The target was a putative response regulator receiver protein from Sphingomonadaceae: MAINKNESAVRRALLVEDDEGVRRSLQLLLHWRGYDVRSYAGAASALTSGDVESADLLIADFNLPDGTGLDVLRSLRNRGWRGRSILITGFHTPAIEADARAQGFDSVLEKPLRQQTLLAAL

The starting design was a 70-residue minibinder: ENEFIKFLKKNIDDPESLLKAMKKVVDYLEKNGSDEEKEFAKFVRKYLKKYGHSYKSLKYLFHFFILFFN

Predicted complex (target, then binder):
């Protein structure tokens, strides 16, 4: 049934980033690009949210005060979530990228973020 | 470093000056910018109308400028 295709055009992003400046700038960018954004400073607050499973996009920082962005994706996947996922890291190494890819991240981006690089990964 | 970012940085410590500087950048981009820069500027202008009285919001917006121009 194709009835909900227009309703599924509303894109929801889950953003998990502990740095307030980075979190707010990404929220502004995503909002500008039409996303309904739910942002959190930590893994636990993100994962206990009532609407997390409805997100179409996860953007998570590797380093969080209470875990990693890898932990967030793993928890969502274990709940059956199958959305698109982007990891952000200040320590972009081949090992971190390989681990993130193996755990199912679609993209791994290095901080400081470039707008065009992020938009291309969306 | 991007010239708009340099200009905004000179004004970062005074809320009134920062707001005025951002409006000048937005005015310039809406007139002279690429299609993408014009759309960015329109969004920023709406944000400034709603939140431009808040220094904290202006500092968030400054980080958005950095993100956009990096």
């Amino acid at each position: 049934m194709a009835i909900n295709k227009n309703e599924s055009a509303v894109r929801r992003a889950l953003l998990v980033e502990d740095d307030e400046g980075v979190r707010r700038s990404l929220q502004l960018l995503l909002h500008w690009r039409g996303y309904d954004v739910r942002s959190y400073a930590g893994a636990a607050s993100a994962l206990t949210s009532g609407d997390v499973e409805s997100a179409d996009l996860l953007i998570a920082d590797f380093n969080l005060p209470d875990g990693t962005g890898l932990d967030v994706l793993r928890s969502l996947r274990n709940r059956g979530w199958r959305g698109r996922s982007i990891l952000i890291t200040g320590f972009h190494t081949p090992a971190i990228e390989a681990d993130a890819r193996a755990q199912g991240f679609d993209s791994v981006l290095e901080k400081p973020l470039r707008q065009q690089t992020l938009l291309a990964a969306l | 470093e991007n010239e708009f970012i340099k200009f905004l940085k000179k004004n970062i410590d005074d809320p009134e000056s920062l707001l005025k500087a951002m409006k000048k950048v937005v005015d310039y981009l809406e007139k002279n910018g690429s299609d993408e820069e014009k759309e960015f500027a329109k969004f920023v202008r709406k944000y400034l109308k709603k939140y431009g009285h808040s220094y904290k919001s202006l500092k968030y917006l400054f980080h958005f400028f950095i993100l956009f121009f990096n």

The site centred on a helical stretch of the target, running from the charged E20 and R24, past G21 and S25, to a largely hydrophobic patch of L28, L29, H31 and W32, with R33 at its edge. Beside it lay a loop carrying L113 and a helix carrying Q115 and L119. The binder faced this surface with its third and fourth helices. All structures and binding outcomes described here were computed, and none was measured by experiment.

Each variant was made from the baseline, the best design up to that point. The first carried S34T, at a binder loop serine with no stable contact to the target. It scored level with the baseline and was not kept. Threonine made no lasting contact either, so its extra methyl group apparently had little to act on.

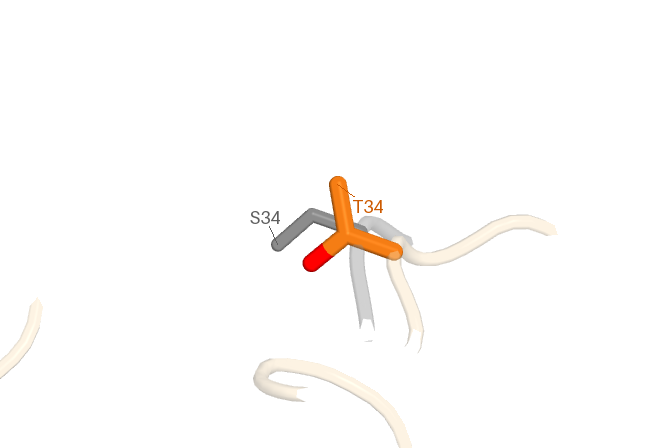
The binder's S34T, with no target residue near enough to draw; close-ups show the old side chain in gray, the new one in orange and target residues in blue. Here and below, any dashes link polar atoms that lie close in one sampled model; a bond that most other predictions lack is treated as absent in the text.

F40N replaced a phenylalanine in the binder's third helix that rested against target W32. The variant came out behind in the prediction and was dropped. It could not be placed on the target with confidence. A small, polar amide is probably a poor substitute for a phenyl ring against the broad face of tryptophan.

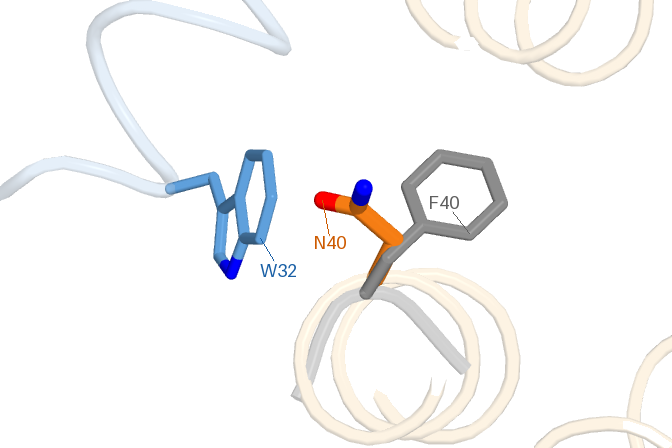
F40N beside target W32, with the variant overlaid on the earlier design's pose.

On the same helix, E36L removed a glutamate that formed a salt bridge with target R33. The substitution was predicted to boost binding greatly, and the variant became the baseline. Leucine lay against W32, and the binder's E39 gained a backbone hydrogen bond with that tryptophan, while binder K56 lost its salt bridge to target E20. Covering more of the indole was likely worth more than the ion pairs, which often contribute little when water competes for them.

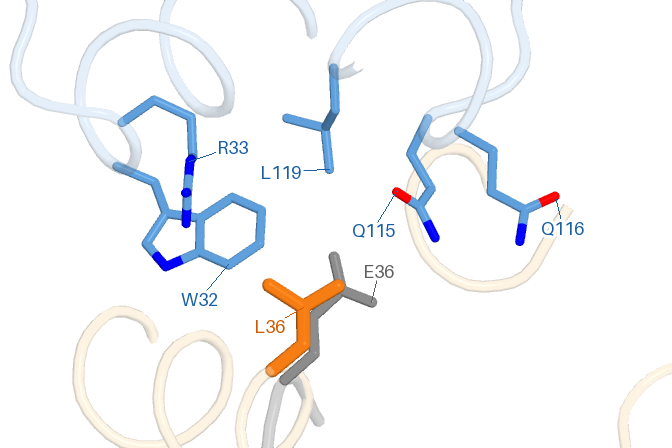
E36L among target W32, R33, Q115, Q116 and L119.

K56Q altered a lysine in the fourth helix that now only grazed target E20. The prediction was essentially unchanged, and the baseline stood. Glutamine grazed E20 as well, suggesting that the positive charge had been doing little.

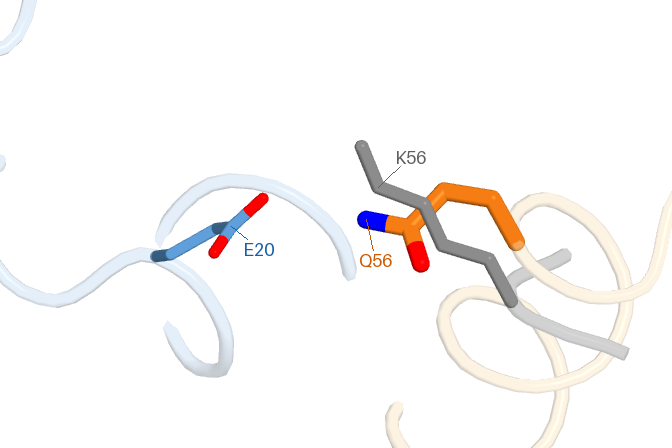
K56Q near target E20.

Near the end of the fourth helix, F68 leaned on target W32 and Q115 and shared a backbone hydrogen bond with Q115. The F68H variant scored far below the baseline and was discarded. No reliable bound arrangement emerged. Histidine is aromatic but smaller and much more polar, and it may have been unable to supply the same nonpolar surface.

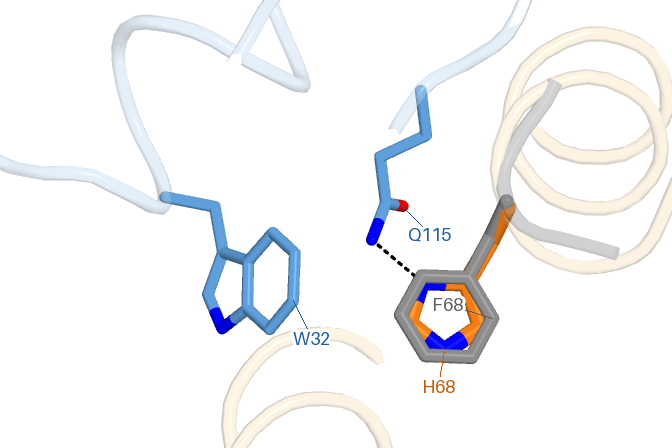
F68H with target W32 and Q115.

Y60M changed a fourth-helix tyrosine that hydrogen-bonded to target E20 and lay against both E20 and R24. This variant underperformed in silico and was set aside. Methionine touched R24 and L28 but not E20. Binder H63 gained contact with G21, while K56 came near the like-charged R24 and E39 lost its backbone bond to W32. Leaving this charged end of the site without a polar partner at position 60 was a plausible cause.

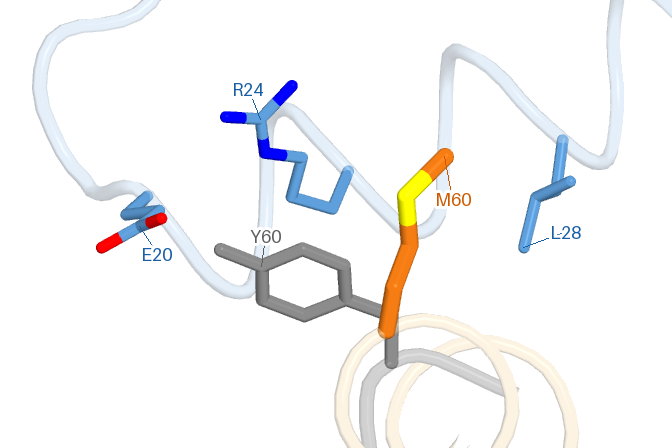
Y60M among target E20, R24 and L28.

I5V shortened an isoleucine in the binder's first helix that had no persistent contact with the target. The variant tied with the baseline, more or less, and was not retained. Valine also stayed clear of the interface, and the fold seemed to tolerate the smaller side chain.

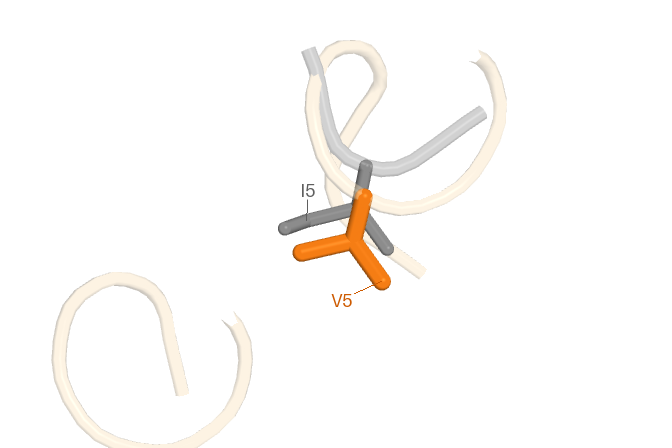
I5V, with no target residue close enough to be drawn.

F68L put leucine in place of the ring that met target W32 and Q115. It was predicted to diminish binding sharply, so F68 stayed. Leucine still reached both residues, but the backbone hydrogen bond with Q115 disappeared. Taken with the histidine result, this suggested that neither hydrophobicity nor aromaticity sufficed alone, and that the position needed a large, flat, nonpolar group.

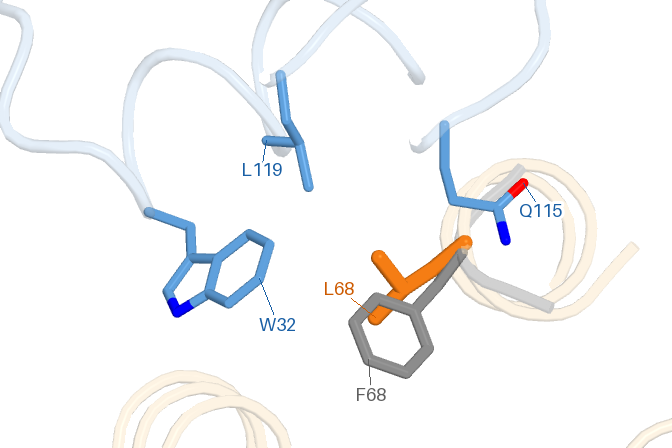
F68L with target W32, Q115 and L119.

Binder F64, one helical turn earlier, sat against target L28, L29 and W32. With F64K, the design fell far behind in the prediction and was rejected. Its position on the target became uncertain. Lysine would have both removed a ring and brought a charge into the middle of the hydrophobic patch, where shedding water is presumably costly.

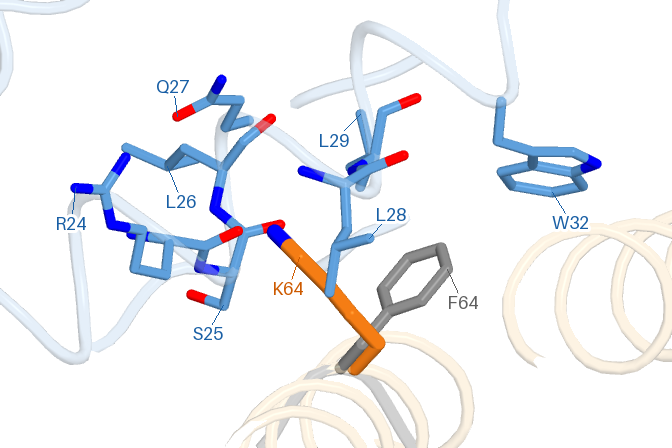
F64K overlaid on the earlier design's pose, alongside target R24 through L29 and W32.

F43H altered the third-helix phenylalanine that spanned target L28, H31 and W32. The variant underperformed badly in silico and was not kept. Histidine held on to H31 and W32 but lost L28, and the backbone bond between binder E39 and W32 also went. The smaller, more polar ring was probably less able to cover the leucine side of the patch.

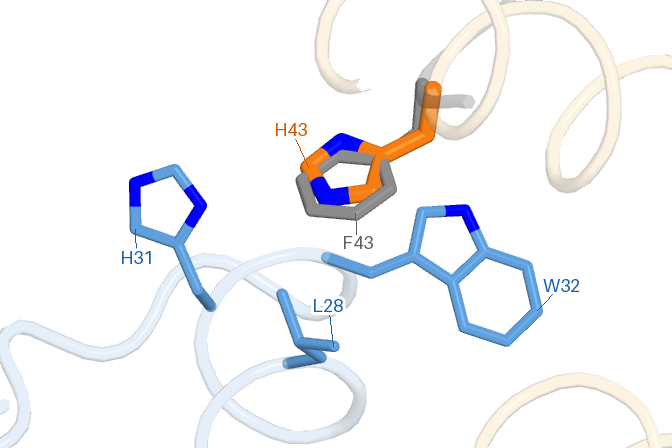
F43H against target L28, H31 and W32.

F43S and F64L were made together, replacing two rings that both touched target L28 and W32, with F43 also reaching H31 and F64 reaching L29. The pair scored far below the baseline, and neither was carried forward. The prediction gave no dependable binding geometry. Shrinking both side chains likely left much of the patch uncovered, though the loss could not be divided between them.

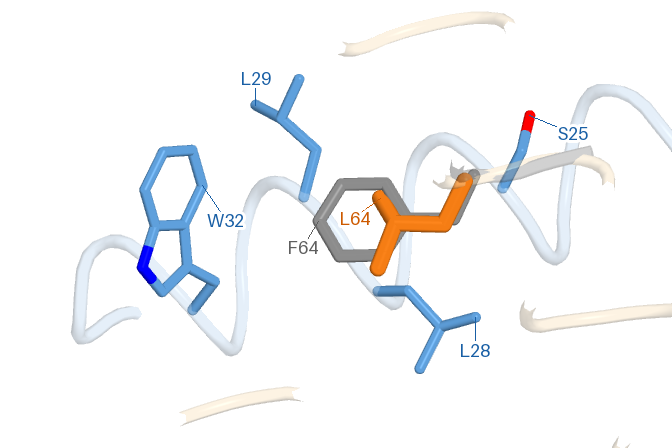
F64L, from the double variant overlaid on the earlier design's pose, with target S25, L28, L29 and W32.

H63L replaced a fourth-helix histidine that only brushed target S25. The variant outperformed the baseline in silico and took its place, now carrying both E36L and H63L. Leucine settled against target G21. Because glycine has no side chain, it leaves a shallow opening on a helix, and a nonpolar branch may have filled that space better than the imidazole did.

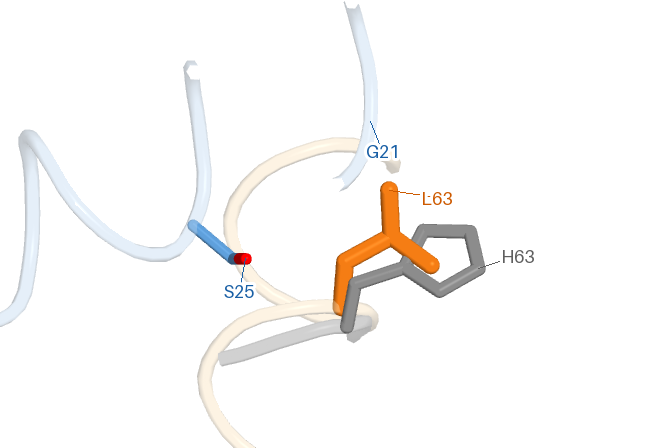
H63L near target G21 and S25.

Another variant combined F40I with N70Q. Binder F40 lay on target W32, while N70, at the end of the chain, hydrogen-bonded to the backbone of target L113. The combination came out far behind in the prediction and was dropped. Isoleucine still touched W32, but glutamine lost the L113 bond and merely skimmed R114. Binder L36 lost a contact it had by then made with L119, F64 lost W32, and E39 traded its backbone bond with W32 for simple packing. A restored salt bridge from binder K56 to target E20 did not compensate. From this variant alone, either substitution could have been responsible.

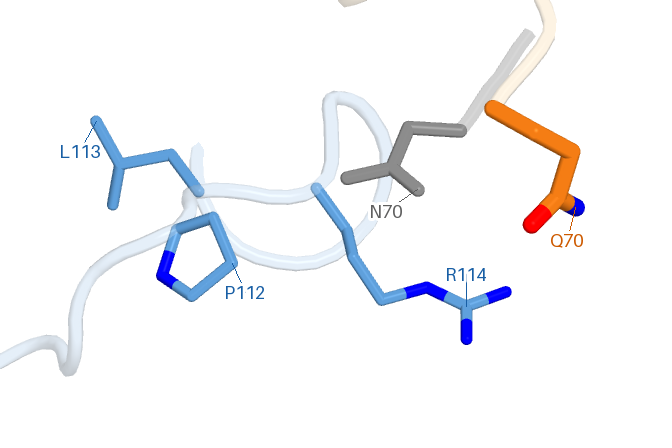
N70Q beside target P112, L113 and R114.

K56Q was tried again on the baseline containing L63, where the lysine still had only a glancing contact with target E20. Predicted binding held about steady, and the substitution was not adopted. This time glutamine had no stable contact at all, consistent with a peripheral position.

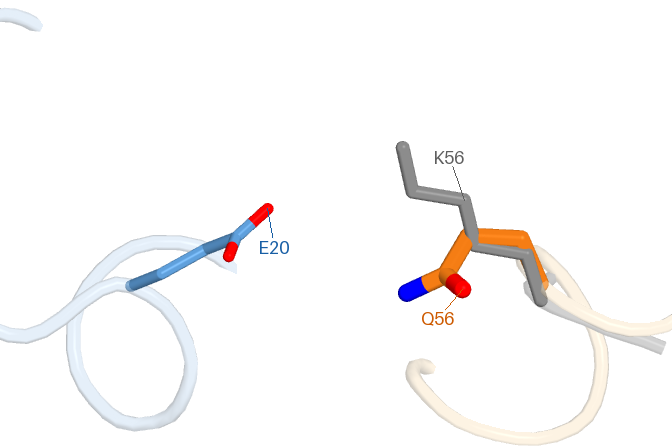
K56Q in the L63 background, near target E20.

F40I was then made by itself, exchanging the ring on target W32 for a branched aliphatic side chain. It was predicted to diminish binding severely and was discarded. Isoleucine kept contact with W32, yet the same three neighbouring interactions vanished: L36 with L119, F64 with W32, and the E39 backbone bond with W32. F40I was therefore enough to produce a large loss, leaving the effect of N70Q unknown. Since asparagine had also fared poorly here, the phenyl ring probably helped to seat the surrounding binder residues around the tryptophan.

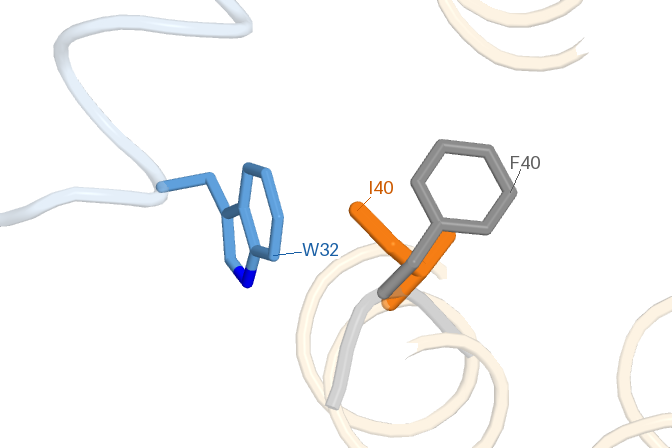
F40I against target W32.

K20E reversed a charge in the binder's second helix, at a lysine with no regular target contact. The variant scored about even with the baseline and was left behind. The new glutamate found no partner on the target, so the charge at this position appeared to matter little.

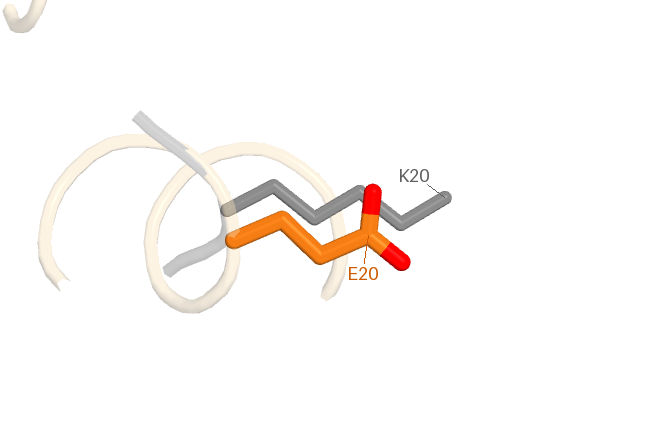
The binder's K20E, with no target residue within drawing range.

Y60D put aspartate in place of the tyrosine that hydrogen-bonded to target E20 and rested on E20 and R24. The prediction barely moved, and Y60 remained. Aspartate gave up E20 but packed against R24 and formed a salt bridge with it. Binder K56 again approached R24, as it had with methionine, so that repulsion was unlikely to explain the methionine result by itself. Although the backgrounds differed, the comparison suggested that position 60 benefited from a polar interaction with either charged residue.

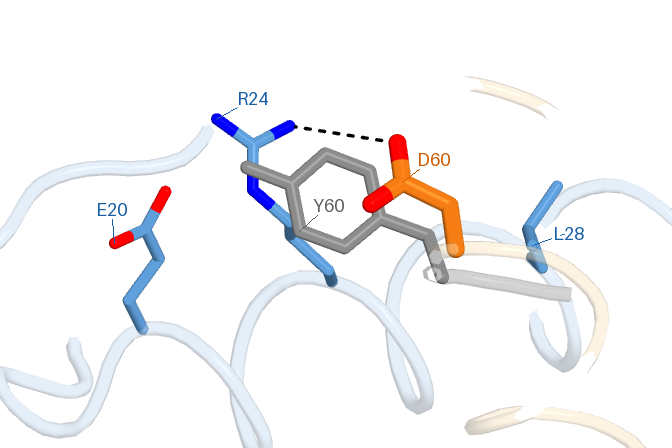
Y60D among target E20, R24 and L28.

F43I and F68Y together changed the ring on target L28, H31 and W32 and the ring on W32 and Q115. The variant underperformed by a wide margin in silico and was rejected. No trustworthy complex was predicted. Isoleucine removed a flat aromatic face, and tyrosine added a hydroxyl that may have been hard to accommodate, but neither was tested alone.

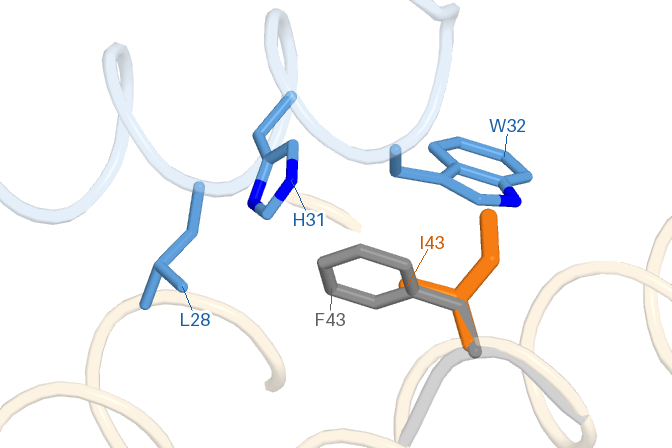
F43I, from the double variant overlaid on the earlier design's pose, with target L28, H31 and W32.

E39S was paired with K56Q. In the baseline, third-helix E39 had a backbone hydrogen bond with target W32 and a salt bridge with R33, while K56 scarcely reached target E20. The pair came out ahead in the prediction and became the baseline. Serine gave up the salt bridge, kept the backbone bond and added another hydrogen bond to W32; glutamine made no steady contact. Because K56Q alone had been neutral on this same baseline, E39S was the likely source of the gain, perhaps because its short side chain placed a hydroxyl close to the tryptophan.

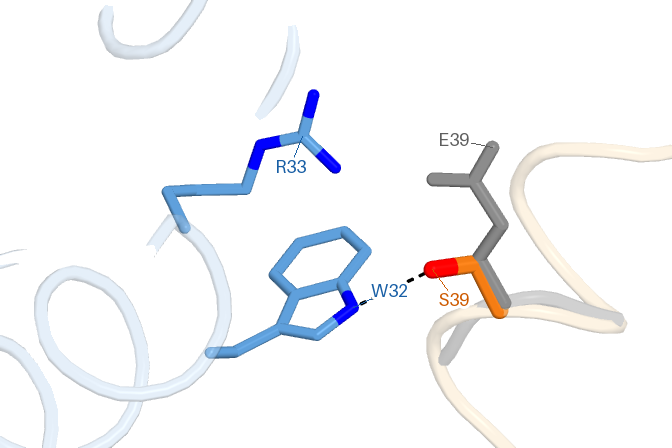
E39S with target W32 and R33.

That variant was the best overall. It carried E36L, E39S, K56Q and H63L, scored far above the starting design and had a confidently predicted interface: ENEFIKFLKKNIDDPESLLKAMKKVVDYLEKNGSDLEKSFAKFVRKYLKKYGHSYQSLKYLFLFFILFFN

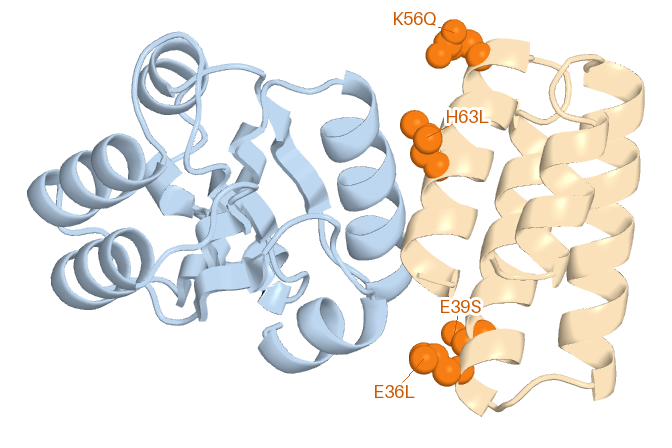
The whole final complex, with the target in pale blue, the binder in pale orange and side chains that differ from the start as orange spheres.

The predictions favored a binder that surrounded target W32 and covered the neighbouring L28 and L29. Phenylalanines at binder positions 40, 43, 64 and 68 formed that core, and every variant that replaced one lost ground, even with an aliphatic side chain or another ring. Binder Y47 on L28 and L67 on S25, L26, L29 and L113 extended the surface, and L67 shared a backbone hydrogen bond with Q115, though neither position was varied. The terminal N70 bonded to the L113 backbone.

At the rim, the predictions favored leucine at binder position 36, against W32 and L119, leucine at 63, over G21, and probably a small hydrogen-bonding residue at 39. Position 60 did best with a side chain able to make a polar interaction with target E20 or R24, while the substitutions tried at 5, 20, 34 and 56 made little difference on their own. The main things to avoid, by these predictions, were smaller, polar or charged replacements for the core rings, and keeping salt bridges to R33 at the expense of closer contact with W32.